Designing a minibinder against a TtsA-like protein

The target was a TtsA-like glycoside hydrolase family 108 domain-containing protein from Paramecium.

Target sequence: MDPFDIILKYILEHEGGKVNDKNDLGGKTNQGITQNTYNDQIKEIRNMKIKPQYNPIEKDVYDLTDKEVKDFYYYQFTRCKANLIKDRNTSYVYFDSCINLGPSYAIPILQKACNLKADGYFGDNTLAAVNSLNQRDLQVKMLQYREEHYKKHPKYQFFKTGWNNRLNKIRQQTEKGIN

Starting binder sequence: MSKKFKEIWDDLSEEAKKILEKIKKVFGMDDKNFEEYVEEIYEYLEKKDKNGDKDVSLDEFLKEFEPFYPEDSIFGSLIYKLLKDFLDLFKRRR

Here is the predicted structure of the unmutated complex.
């Protein structure tokens, strides 16, 4: 199985109770993809000077095929450079942070775990450090810094159970090794 | 369930309840944390309404109640939408 297929399986299992209610005022979702997120991705691609191979078409997210959902997430995976991380468990921890926190928080967390300046730029120095360090230590540190990030939230008490459950699940999954 | 939460919950429209239940599920809140979250949102918005602050901005509301939602978070955009829709429903009550 392709490492990305394995990583995406674990990402989507965390969704658990995905809400696919077409009468929902919160908007339509399919496997974590909201209509607004999907539409914004199309707008972003239309405005790019150099078009990627990923070419999503406008449609109701309820109608996305499993392949189209995978293509959406693969584009995110390459866009955040998770595809360049050689260790699949480290790539999974990082990509989960990208999906949940966004690259703007996930990249500084990764850089802190690598003992680099947390400048938010995933460049060659960041990539070289990620692929050369002890991978389990890096995974543990990334999850620790993500937890510390959550604890800074003024309303942490409302979210701590859900956040800690996800972090603990990821710790257990990467301790066994994703497969 | 606290008596305060029950009074707030019974005052909410069915649409508003559905949004809050979806937020609970997405964040994996236990019942206690969920009740406290709903109570704090309601009290915040009621206090703003009493002070004649009818133009509670989405940005102000999100700063108070969203869990570090940056624009580039895929799963965060769902919560953004849910909180926005809740705020819009709350404003329509008047």
């Amino acid at each position: 199985m392709d490492p990305f297929d394995i990583i995406l399986k674990y990402i989507l299992e965390h969704e658990g109770g995905k809400v696919n209610d077409k009468n929902d005022l919160g908007g339509k979702t399919n496997q974590g993809i909201t209509q607004n997120t999907y539409n914004d991705q199309i707008k972003e691609i239309r405005n790019m000077k150099i078009k990627p191979q990923y070419n999503p078409i406008e449609k109701d997210v309820y109608d996305l095929t499993d392949k189209e959902v995978k293509d959406f997430y693969y584009y995110q995976f390459t866009r955040c450079k998770a595809n360049l991380i050689k260790d699949r468990n480290t790539s999974y921890v990082y990509f989960d942070s990208c999906i949940n926190l966004g690259p703007s928080y996930a990249i500084p967390i990764l850089q802190k775990a690598c003992n680099l300046k947390a400048d938010g730029y995933f460049g060659d120095n960041t990539l070289a450090a990620v692929n050369s360090l002890n991978q389990r230590d890096l995974q543990v540190k990334m999850l620790q810094y993500r937890e510390e990030h959550y604890k800074k939230h003024p309303k942490y008490q409302f979210f701590k159970t859900g956040w800690n459950n996800r972090l603990n699940k990821i710790r257990q999954q990467t301790e066994k090794g994703i497969n | 369930m606290s008596k305060k939460f029950k009074e707030i919950w019974d005052d909410l429209s069915e649409e508003a309840k559905k949004i809050l239940e979806k937020i609970k599920k997405v964040f994996g809140m236990d019942d206690k944390n969920f009740e406290e979250y709903v109570e704090e949102i309601y009290e915040y918005l009621e206090k703003k309404d009493k002070n004649g602050d009818k133009d509670v901005s989405l940005d102000e509301f999100l700063k108070e109640f969203e869990p570090f939602y940056p624009e580039d978070s895929i799963f965060g955009s769902l919560i953004y939408k849910l909180l926005k829709d809740f705020l819009d429903l709350f404003k329509r009550r008047r």

Every structure and binding outcome here was predicted by computation, not measured.

Round one changed the binder's phenylalanine 68 to tyrosine and lysine 81 to asparagine. Relative to the starting design, the pair strengthened the predicted association. Lys81, in helix 5, had simply rested against the target's Gly26, whereas Asn81 added hydrogen bonds to that backbone and to target Asn36. In a binder loop, Tyr68 kept the target's His149 and His153 but let go of Tyr150 and Lys152. The new hydrogen bonds offered a plausible explanation, though neither mutation was tested alone. This design became the current lead.

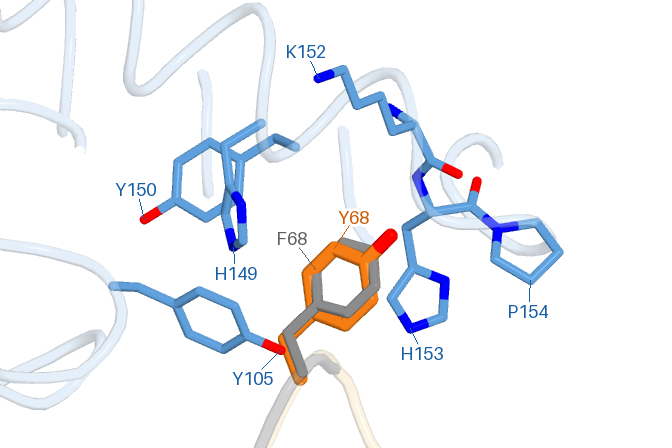
Phenylalanine 68 to tyrosine near target His149 and His153, with the old side chain gray, the new one orange and target residues blue. Dashes in these pictures mark polar contacts in a single prediction; the discussion ignores those that don't recur across predictions.

Round two changed valine 26 to arginine and leucine 78 to arginine. With these mutations, the binder's modelled hold loosened. Position 26, in helix 2, had no stable partner before or after. In helix 5, Leu78 had lain against target Gly26, while Arg78 reached the target's Thr34 and formed a salt bridge with its Glu15. The binder's Phe75 also lost target Ile11, so the bridge may have come at the expense of nearby packing.

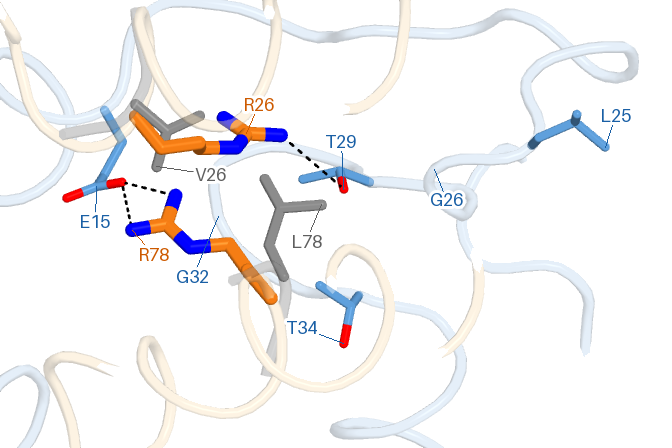
Leucine 78 to arginine and valine 26 to arginine, with target Glu15, Gly26 and Thr34.

Round three set glutamate 64 to leucine and phenylalanine 75 to isoleucine against the current lead. Predicted binding was worse. Position 64, in helix 4, only grazed target Lys155 either way. Phe75, in helix 5, had nestled among the target's Ile11, Glu15, Gly32, Tyr73, Ile99 and Asn100. Isoleucine retained just Ile99 and Asn100, suggesting that a smaller, branched side chain could not fill this pocket.

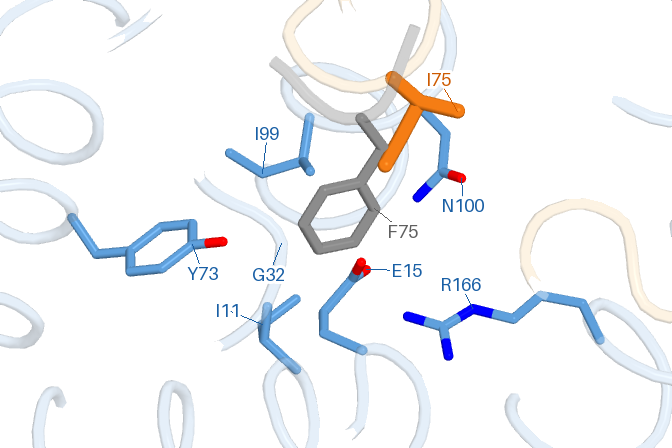
Phenylalanine 75 to isoleucine, with target Ile11, Tyr73, Ile99 and Asn100.

Round four tried lysine 22 to arginine and aspartate 72 to asparagine. The computed affinity trailed that of the current lead. In helix 2, Arg22 traded packing and a hydrogen bond at target Leu25 for a salt bridge with target Asp21. The loop residue Asn72 still bonded to the target's Ser104, but lost that residue's backbone, along with Gly102 and Pro103. Aspartate's negative charge may have better suited the start of this target helix.

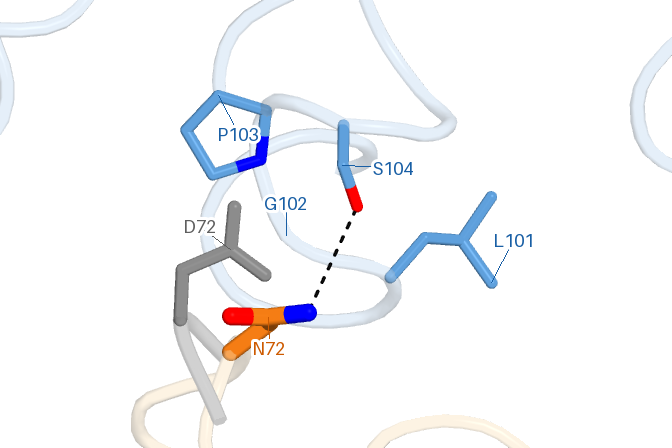
Aspartate 72 to asparagine, with target Gly102, Pro103 and Ser104.

Round five brought tyrosine 68 to glutamine and phenylalanine 75 to lysine. Relative to the current lead, they weakened the predicted association. Gln68 held target His153 but lost His149. Lys75 formed a salt bridge with the target's Glu15, yet gave up most of the ring's packing and placed a positive charge near target Arg166, probably a poor exchange.

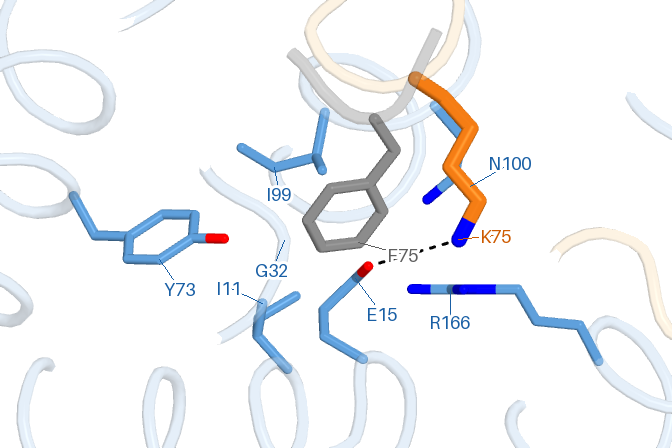
Phenylalanine 75 to lysine, with target Glu15, Asn100 and Arg166.

In round six, with glutamate 64 to isoleucine and serine 73 to isoleucine, the modelled hold loosened sharply. The binder could not be placed reliably, leaving no new contacts to interpret. Its loop residue Ser73 had hydrogen-bonded to the backbone of target Ile99 and Asn100, something an isoleucine side chain cannot do, and that loss may have contributed.

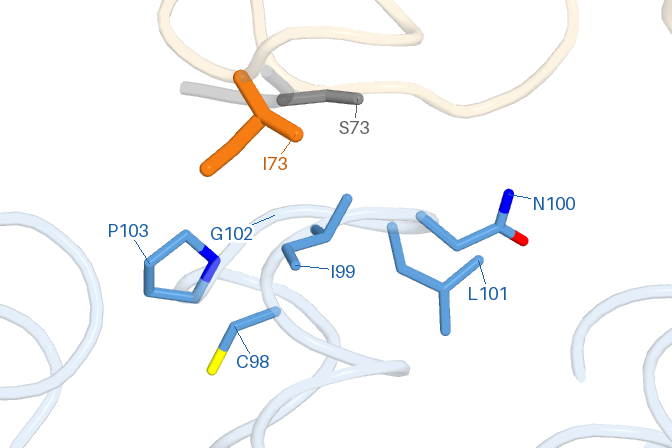
Serine 73 to isoleucine, with target Ile99, Asn100 and Leu101.

Round seven combined tyrosine 69 to isoleucine, leucine 78 to arginine and aspartate 85 to asparagine. The variant was predicted to bind worse than the current lead. Loop position 69, previously without a stable partner, merely brushed target Asn100. Arg78 again left the target's Gly26 for its Glu15 and Thr34. In helix 5, position 85 shifted its hydrogen bond from the backbone of target Gly26 to that of Leu25, which the binder's Lys22 released. These exchanges revealed no single cause.

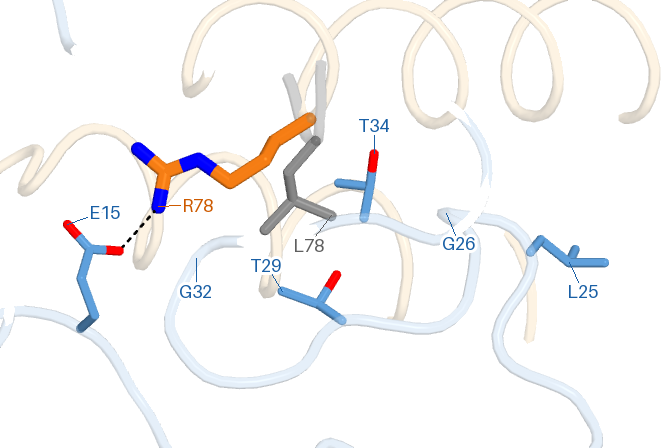
Leucine 78 to arginine, with target Glu15, Gly26 and Thr34.

Round eight changed the binder's glutamate 15 to serine, serine 73 to glycine and asparagine 81 to leucine. The expected affinity fell far below the current lead's. Position 15, in helix 2, made little contact either way. Gly73 lost the hydrogen bonds to target Ile99 and Asn100, and Leu81 replaced those to target Gly26 and Asn36 with packing against Gly26, Gly27 and Thr34. Both sites seemed to prefer a polar partner.

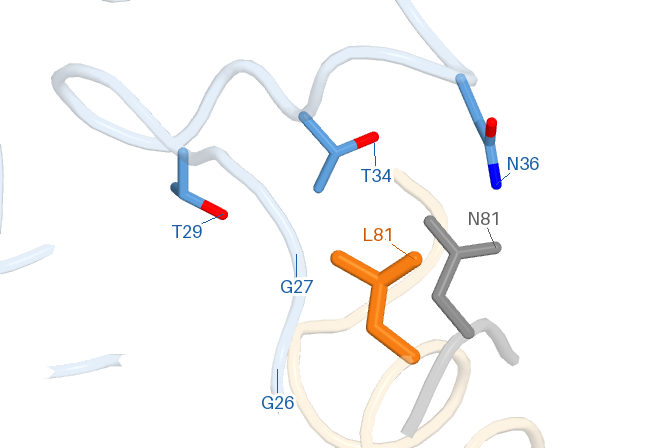
Asparagine 81 to leucine, with target Gly26, Thr34 and Asn36.

Round nine made two mutations in helix 4, glutamate 64 to arginine and phenylalanine 65 to tyrosine. They left the predicted association about the same, and the current lead stayed. Arg64 put a like charge beside target Lys155, and Tyr65 only skimmed that lysine where phenylalanine had packed against it. This part of the interface appeared tolerant.

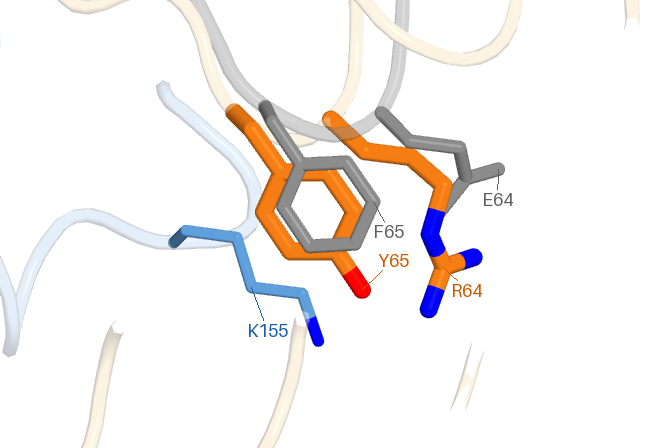
Glutamate 64 to arginine and phenylalanine 65 to tyrosine, with target Lys155.

In round ten, with lysine 18 to glutamate, proline 67 to valine and phenylalanine 75 to proline, the computed hold became far looser. No trustworthy arrangement of the complex emerged. Lys18, in helix 2, had hardly reached target Leu25, but the loop's Pro67 had sat against target Phe159 and Trp163. Proline at 75 removed both the aromatic ring and the backbone amide hydrogen, possibly breaking the backbone bond with target Ile99.

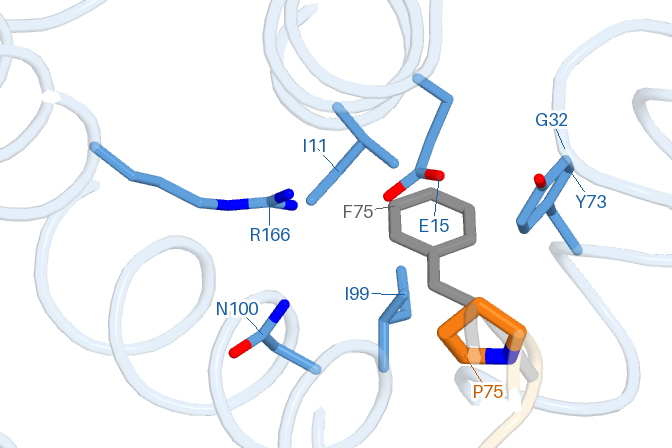
Phenylalanine 75 to proline, with target Ile11, Tyr73 and Ile99.

Round eleven paired glutamate 40 to leucine with serine 77 to isoleucine. Against the current lead, predicted binding was judged far worse. Leu40, in helix 3, kept target Phe158 but lost the salt bridge to Lys155. In helix 5, Ser77 had hydrogen-bonded to the target's Thr34, Asn36 and Thr37, whereas isoleucine made only glancing contact. Both mutations apparently sacrificed polar interactions for little return.

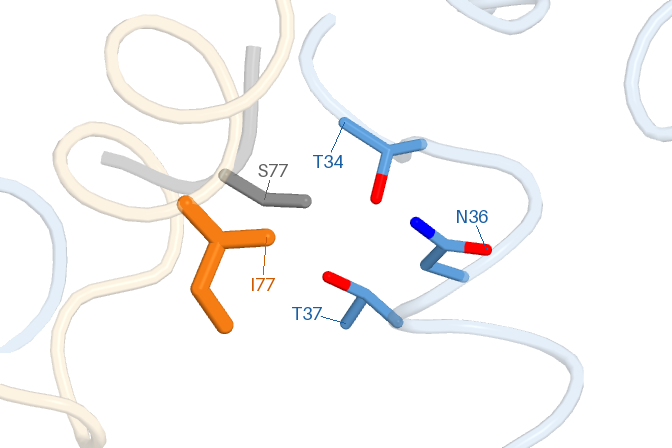
Serine 77 to isoleucine, with target Thr34, Asn36 and Thr37.

Round twelve introduced tyrosine 37 to arginine, phenylalanine 75 to tyrosine and asparagine 81 to serine. The modelled affinity trailed the current lead's by a wide margin. Arg37, in helix 3, kept target Phe158 but lost Phe159, and Ser81 lost asparagine's hydrogen bonds. Tyr75 preserved the backbone bond to target Ile99 but packed only against Asn100, hinting that the pocket did not accommodate an added hydroxyl.

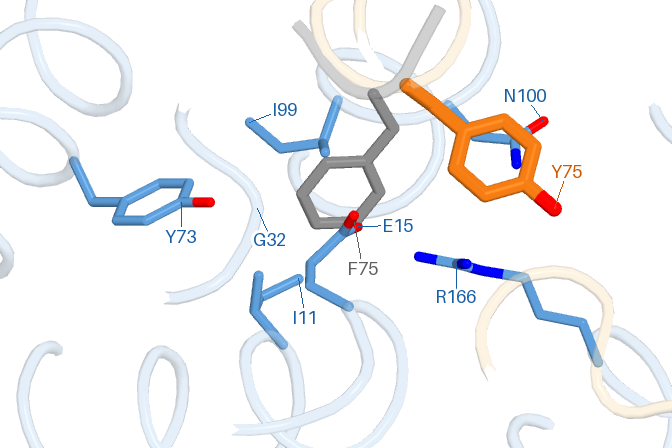
Phenylalanine 75 to tyrosine, with target Ile11, Ile99 and Asn100.

Round thirteen changed valine 26 to arginine, glutamate 36 to lysine and aspartate 85 to asparagine. Relative to the current lead, they strengthened the predicted association. This time Arg26 formed a salt bridge with the target's Glu15. Lys36, in helix 3, lay against target Phe158 as glutamate had. Asn85 again bonded to the backbone of target Leu25, and the binder's Glu15, Lys18 and Ile19 gathered around that leucine. The bridge and added packing may have outweighed losses at target Thr161 and elsewhere. All three mutations were carried forward.

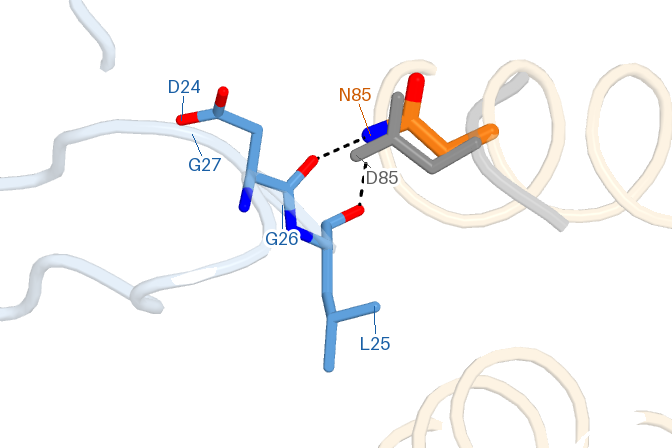
Aspartate 85 to asparagine, with target Leu25 and Gly26.

In round fourteen, with tyrosine 68 to isoleucine and serine 73 to asparagine, the modelled hold was looser than the new lead's. Tyr68 had by now been making only faint contacts, and Ile68 settled against target Trp163. Asn73 touched the target's Asn100 and Leu101 but lost serine's hydrogen bonds to the backbone. Polarity alone seemed insufficient there without serine's small size.

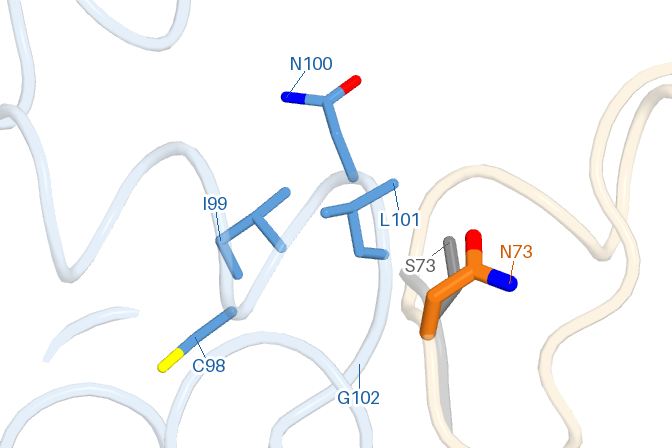
Serine 73 to asparagine, with target Ile99, Asn100 and Leu101.

Round fifteen tested glutamate 66 to phenylalanine and leucine 78 to arginine. The variant was predicted to bind better than the current lead, and both mutations were kept. Loop position 66 retained its backbone hydrogen bond to target His153. Where Leu78 had made only light contact, Arg78 formed a salt bridge with the target's Asp24, hydrogen-bonded to its Thr29 and Gly27 backbone, and leaned on its Val19 and Gly26. In rounds two and seven, this arginine had paired with target Glu15 instead. Perhaps it was redirected because the binder's Arg26 now engaged that glutamate, as it had not in round two.

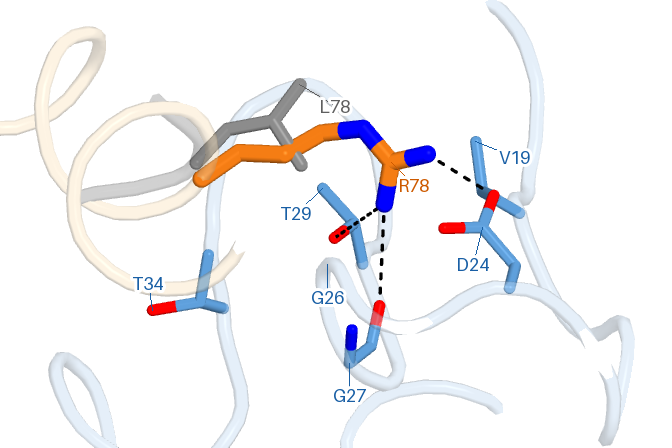
Leucine 78 to arginine, with target Val19, Asp24, Gly27 and Thr29.

That design was the best overall, with a confidently modelled interface and far better predicted binding than the start. It carried Arg26, Lys36, Phe66, Tyr68, Arg78, Asn81 and Asn85.

Final binder sequence: MSKKFKEIWDDLSEEAKKILEKIKKRFGMDDKNFEKYVEEIYEYLEKKDKNGDKDVSLDEFLKEFFPYYPEDSIFGSRIYNLLKNFLDLFKRRR

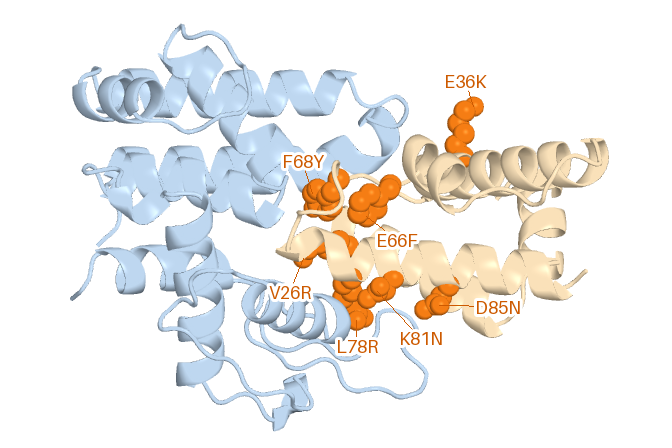
The final complex, with the target pale blue, the binder pale orange and side chains that differ from the start as orange spheres.

So what did this target want? Mutations always came in groups, so the lesson for each position remained an inference. The predictions favored phenylalanine at binder position 75, beside a hydrophobic Ile74, with both backbones bonded to target Ile99. Around them, they favored compact hydrogen-bonding side chains: Asp72, Ser73, Ser77 and Asn81. The binder's Phe27, Tyr37 and Pro67 covered the target's aromatic patch of Phe158, Phe159 and Trp163. Charges fared best with particular partners: Glu40 with target Lys155, Arg26 with target Glu15, and Arg78 with target Asp24.

The predictions argued against replacing Phe75 or Ser73, even with similar residues, against hydrophobic side chains at 40, 77 and 81, and against gaining a salt bridge at the cost of established packing and hydrogen bonds.